Student: The target is a bacterial DUF305 domain-containing protein: MKKSQMALLSLLVVMPLTGMAQKAEMNMTHNMPDSPASKEYMAGMQKMHHNMMAAMKEQDPDRAFASGMAEHHKGAIAMAETELKYGKDPEMRKMAQEIIKAQKGEIEQLEKWLQK
The starting nanobody, numbered sequentially along its chain, is: QVKLEESGGGSVQAGGSLRLSCAASGHIDNLPSMGWFRQVPGKEREGVARISNIYGFKWYADSVRDRFTISQDNAKNTVYLQMNSLKLEDTAIYYCTLSEGFYADGSTEDGVWGQGTQVTVSS

Backbone model:
Amino acid sequence: MKKSQMALLSLLVVMPLTGMAQKAEMNMTHNMPDSPASKEYMAGMQKMHHNMMAAMKEQDPDRAFASGMAEHHKGAIAMAETELKYGKDPEMRKMAQEIIKAQKGEIEQLEKWLQK
Amino acid sequence: QVKLEESGGGSVQAGGSLRLSCAASGHIDNLPSMGWFRQVPGKEREGVARISNIYGFKWYADSVRDRFTISQDNAKNTVYLQMNSLKLEDTAIYYCTLSEGFYADGSTEDGVWGQGTQVTVSS
Repeated sequence: MKKSQMALLSLLVVMPLTGMAQKAEMNMTHNMPDSPASKEYMAGMQKMHHNMMAAMKEQDPDRAFASGMAEHHKGAIAMAETELKYGKDPEMRKMAQEIIKAQKGEIEQLEKWLQK
Repeated sequence: QVKLEESGGGSVQAGGSLRLSCAASGHIDNLPSMGWFRQVPGKEREGVARISNIYGFKWYADSVRDRFTISQDNAKNTVYLQMNSLKLEDTAIYYCTLSEGFYADGSTEDGVWGQGTQVTVSS
């Protein structure tokens, strides 16, 4: 191996650092991984979509509404549960608790109707 | 009125396993999650594991991650805690909880608590 080829490769390492350091700092901020909350919100949305698609195979439009809406509400409750796990803001946490309470009652009504 | 009935506690040698169960009865439709706290005498209660109601998303304290597994059977309104590779520091009273919320740091808001079940790990 000729030593002249190794000298050419080492010249690329001497590039000025000042501008690259500032760009790397900005790029590192943009490359932050998704937060645990964001990952959990997205996982819940994927489960909700899967369940709603299955529920809406009902041929009776009233049954499709009841089944699909029950699954939609389960997804909303899951989002509220994730908020209560990671969220710190008192107003948003209170809203999440109210969503859980209200939509659990509606799920019960929808699922009871489906058992007719 | 919601009631929580815990079972499965007892004595075991270090390295052993126990499985805790918690059955919820009564009017439980409005509570978002079930979980386990533990208390060593003279210390504050600490969160061990929680499972979210709808999709079963799980949380574990770092001290038990990879050794404990929480699971649920929604048809029976029951939550389980499988405790493997038990250590002396796992000795505590374990409380089942039903709560409207818990934080990722293992703390919780007001909720329903069981009477507790003793777990004793000996060498």
All structures and outcomes here are computed, not measured in an assay.

After I54L/F57K/S107V, does binding go down?

Tutor: Yes, predicted binding falls sharply. In the starting binder's CDR2, I54 rests against target K74, I77 and A78, and F57 against E40, A43, G44 and K47. Binder S107 makes no lasting contact. The variant has no reliable pose, so its contacts are unknown.

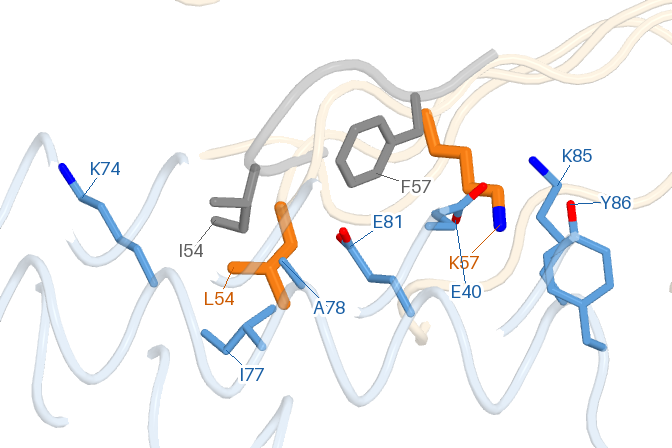
F57K and I54L overlaid on the earlier pose near target E40, I77 and E81, with old side chains gray, new ones orange and target residues blue. Here and below, any dashes link polar atoms that lie close in one sampled model; some don't hold up in repeat predictions, and the text doesn't count them.

Student: Does D29H/K58W enhance affinity, reduce it or leave it alone?

Tutor: It greatly reduces predicted affinity. Binder D29 and K58 make backbone hydrogen bonds to target K104 and K85, respectively. Such bonds can survive substitution, so they don't explain the loss.

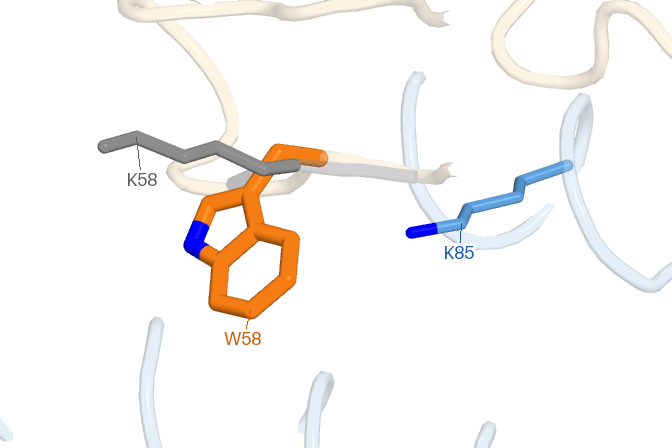
K58W overlaid on the earlier pose beside target K85.

Student: How does I54L/F57K/Y103L change affinity?

Tutor: It probably lowers it a lot. Alongside the same CDR2 mutations, leucine replaces a CDR3 tyrosine that touches and hydrogen-bonds to target R93. No credible complex emerges.

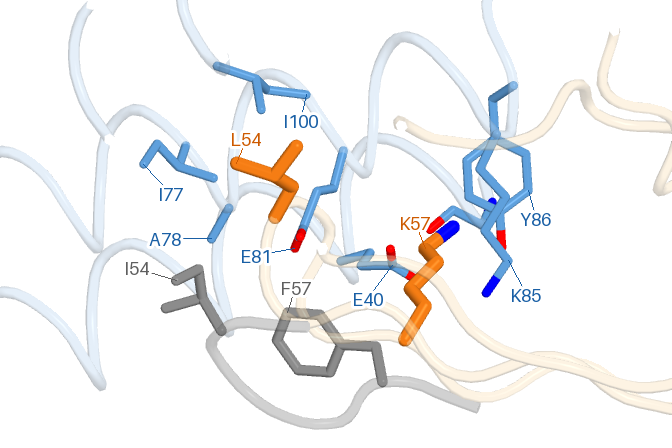
F57K and I54L overlaid near target E40, I77 and E81.

Student: Is my colleague correct that I54L/F57K/K58T binds more poorly than the working design?

Tutor: Yes, far more poorly in the prediction. Three CDR2 residues that touch the target change together, and their effects can't be separated.

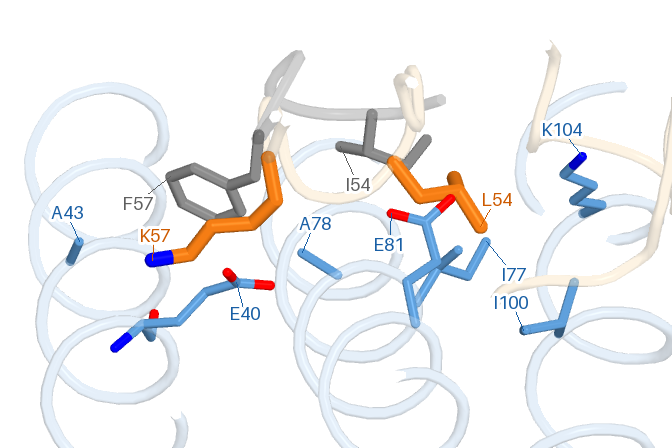
F57K and I54L overlaid near target E40, A43 and I77.

Student: How does F57K/K58T look?

Tutor: Poor: modelled binding deteriorates badly even with binder I54 retained. Losing the ring that lies over target A43 and G44 may be costly in this setting.

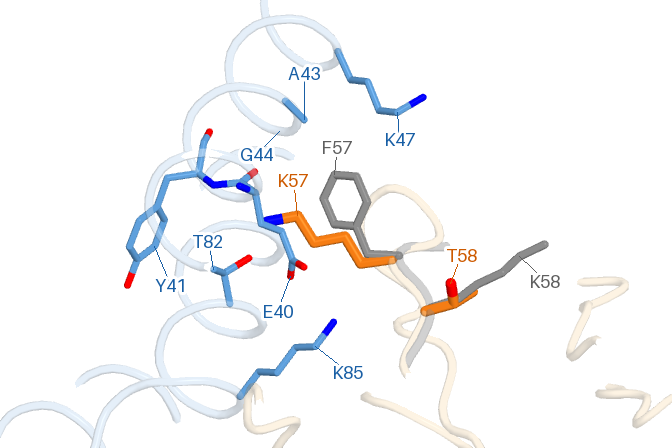
F57K and K58T overlaid near target E40, G44 and K85.

Student: Does binding drop with I54Q/A104E?

Tutor: Yes, steeply in the model. Binder A104 shares a backbone hydrogen bond with target K85 and touches Y86. Both mutations make nonpolar contact residues polar, which may spoil their packing.

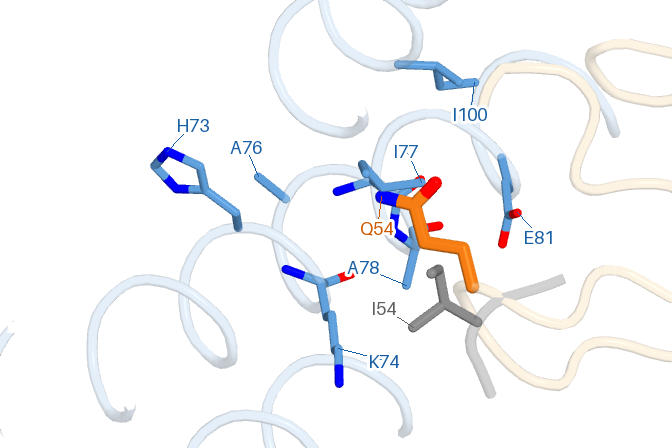
I54Q overlaid near target K74, I77 and A78.

Student: How would you categorise L31I/P32Y/Y103L?

Tutor: As enhancing predicted affinity, so it becomes the working design. In CDR1, L31 only grazes target K104, whereas I31 nestles against I77, K104 and I107, with a backbone hydrogen bond to K104. Binder D29 gains a salt bridge to target K104, while binder N30 and S52 gain hydrogen bonds to target E111 and E81, respectively.

There are costs. Binder Y32 gives up proline's contacts with target E81 and I100, L103 loses target R93, and I54 loses target A78. A better seated CDR1 plausibly outweighs these, though no mutation is isolated.

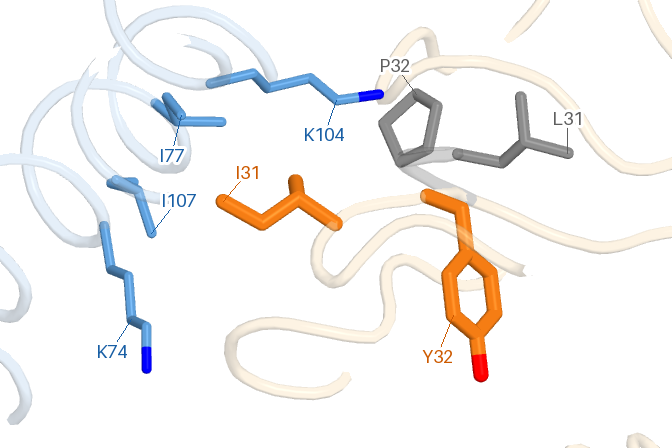
L31I and P32Y near target I77, K104 and I107, with the old binder laid onto the new pose.

Student: What does Y55M/F102H/L103P do to affinity?

Tutor: It probably lowers it greatly. Binder Y55 lies against target G44, K47, G75 and A78, hydrogen-bonding to G75's backbone. Glycines leave room for a flat ring, which methionine lacks. Binder F102 and L103 contribute little contact, though proline could reshape their loop.

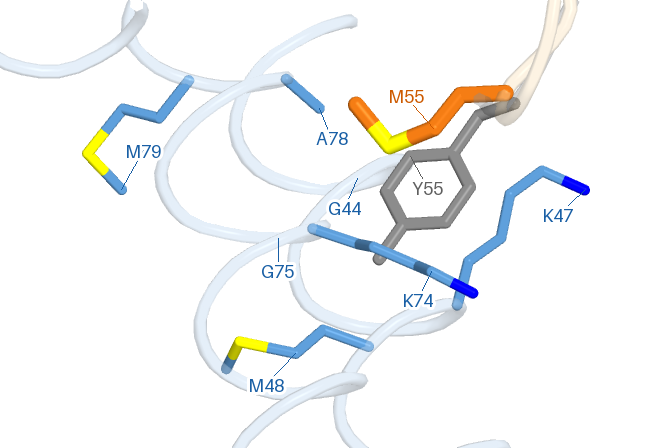
Y55M overlaid near target G44, K47 and G75.

Student: My colleague expects weaker binding from N30R/Y55W/F57W. Is that so?

Tutor: Yes, the prediction is much weaker, with no dependable pose. The mutations replace binder N30, which bonds to target E111, and enlarge both CDR2 rings, perhaps crowding the surface around target G44.

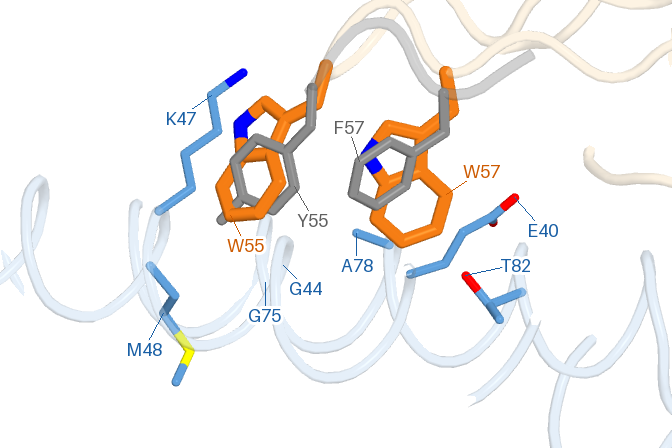
Y55W and F57W near target E40, G44 and G75.

Student: How does D29T/Y55R look?

Tutor: Poor, with a large predicted loss. Threonine can't keep binder D29's salt bridge to target K104, and arginine replaces the ring beside target K47 with a potentially repulsive charge.

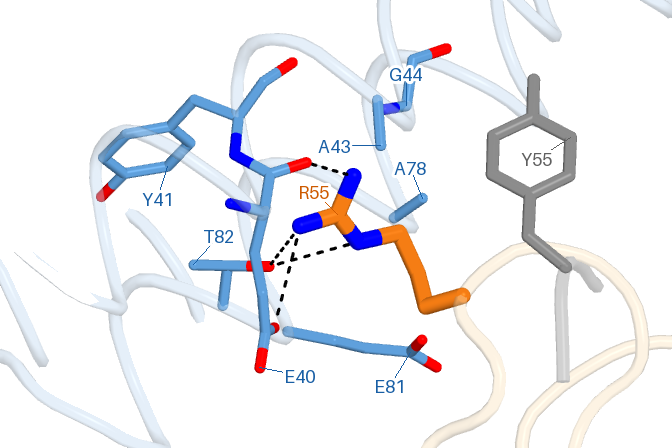
Y55R near target E40, G44 and A78.

Student: Does binding go down after N30R/S52T/F102V?

Tutor: Yes, markedly in the model. Binder F102 only brushes target L84, but N30 and S52 bond to target E111 and E81. Their replacements can donate hydrogen bonds too, so shape may be the problem.

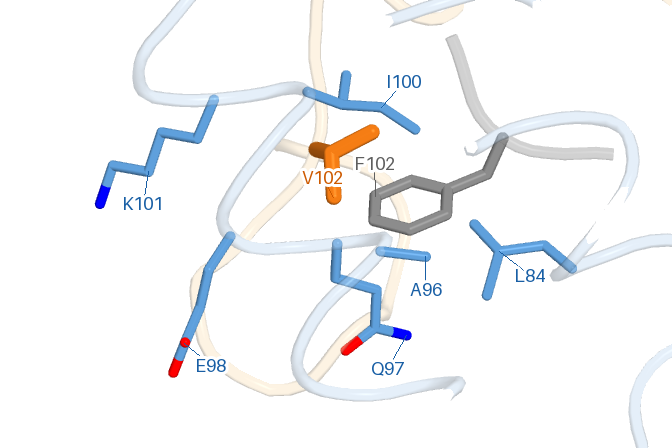
F102V overlaid near target L84, Q97 and I100.

Student: Which category fits F57R/L103I?

Tutor: Strongly affinity-reducing, as computed. Binder L103 has no persistent contact, while F57 covers target E40, A43 and G44. Arginine could in principle pair with that glutamate, yet no convincing pose results.

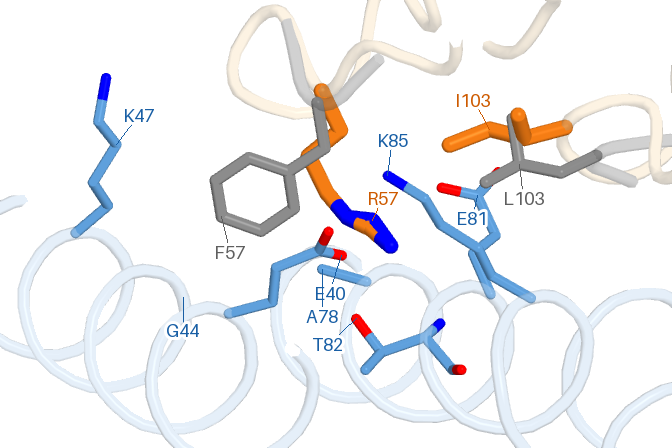
F57R and L103I near target E40, E81 and K85.

Student: How does D29E/Y55A/G101S affect affinity?

Tutor: It probably lowers it substantially. Binder position 29 stays acidic, and G101 has no stable contact to lose. Stripping away Y55's ring is the likeliest cause.

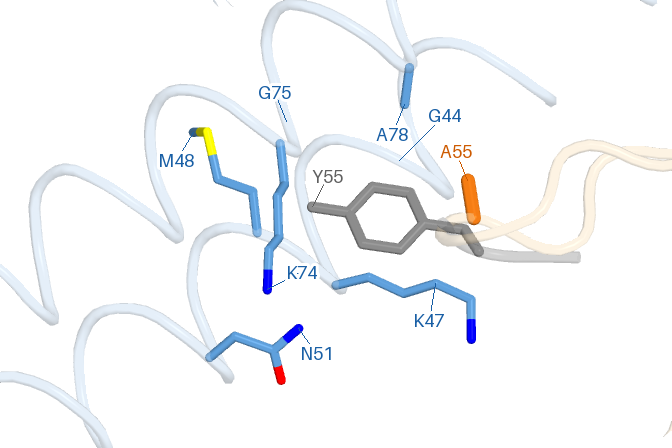
Y55A overlaid near target G44, G75 and A78.

Student: Does G101D/F102M/D105S bind more poorly, as my colleague suspects?

Tutor: Yes, predicted binding is far poorer. These CDR3 residues hardly reach the target, with F102 skimming its L84 and D105 its R93, so lost contacts don't explain it.

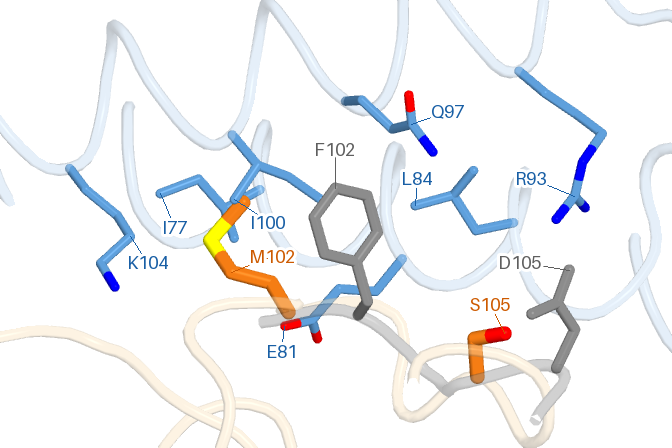
F102M and D105S overlaid near target L84, R93 and I100.

Student: How does I54L/Y55F look?

Tutor: Poor: computed binding collapses despite the conservative chemistry. Binder position 54, beside target K74 and I77, stays hydrophobic. Phenylalanine lacks tyrosine's hydroxyl, which may be needed for the bond to target G75.

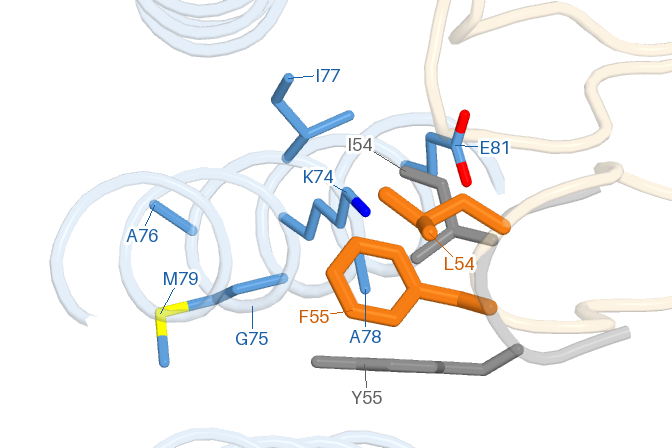
Y55F and I54L overlaid near target G75, I77 and A78.

Student: After I54L/K58T, does binding go down?

Tutor: No, predicted binding goes up, and both mutations join the working design. Binder L54 keeps target K74 and I77 and also reaches A78, while T58 preserves the backbone bond to target K85. Leucine may fit better here, which casts more suspicion on Y55F in the previous step.

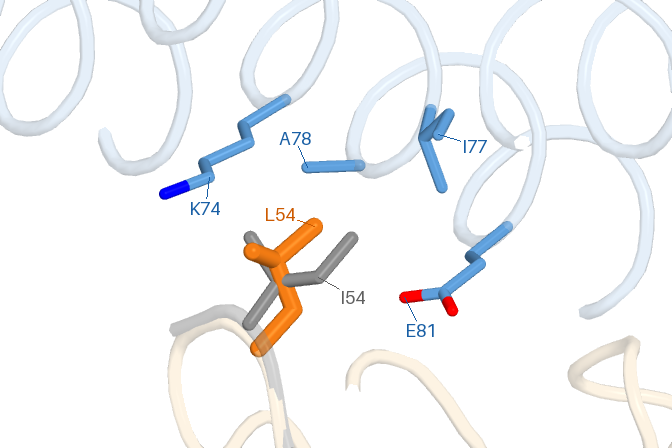
I54L beside target K74, I77, A78 and E81.

Student: How would you categorise F57K/G101I/A104P?

Tutor: As affinity-enhancing in the prediction, and all three are kept. Where binder F57 lay over target E40, A43 and G44, K57 forms a salt bridge with E40, hydrogen-bonds to T82 and lies along E81, T82 and K85. Binder G101 scarcely meets target I100, but I101 presses against Q97, I100 and K101. Binder P104 touches target L84 and K85, where alanine had lost steady contact. Meanwhile, binder Y55 stops packing against target G75, and W59 against target K85.

The binder now carries I54L/F57K/K58T, which fared so badly on the starting sequence. Its remodelled CDR1 and CDR3 may support a pose that suits these residues.

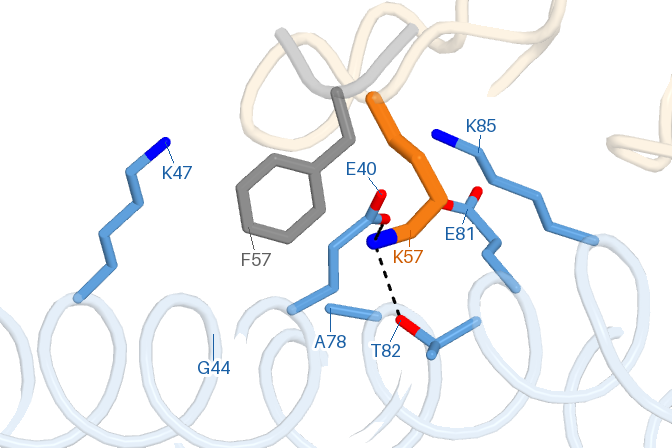
F57K near target E40, E81, T82 and K85.

Student: Which design is best overall?

Tutor: This last one, with a confidently modelled interface and far better predicted binding than the start: QVKLEESGGGSVQAGGSLRLSCAASGHIDNIYSMGWFRQVPGKEREGVARISNLYGKTWYADSVRDRFTISQDNAKNTVYLQMNSLKLEDTAIYYCTLSEIFLPDGSTEDGVWGQGTQVTVSS

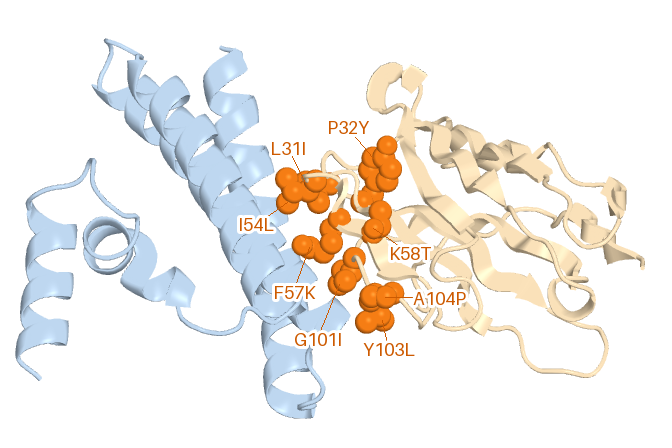
The final complex, with the target pale blue, the binder pale orange and side chains differing from the start as orange spheres.

Student: What does this target want from a binder?

Tutor: The predictions favor all three loops meeting its helices. In CDR1, they favor acidic D29 for target K104, polar N30 for target E111 and hydrophobic I31 against target I77. In CDR2, they favor small polar S52 for target E81, aliphatic L54 against target I77 and A78, and Y55's ring over target G44 and K47, with position 58's backbone bonding to target K85. In CDR3, they favor nonpolar I101 against target I100, and P104 against target L84 and K85. With those in place, binder K57 complements target E40.

They argue against replacing binder Y55, N30 or D29, or introducing K57 without the other loop changes. Every step combines mutations, however, so these preferences remain inferences that depend on the surrounding sequence.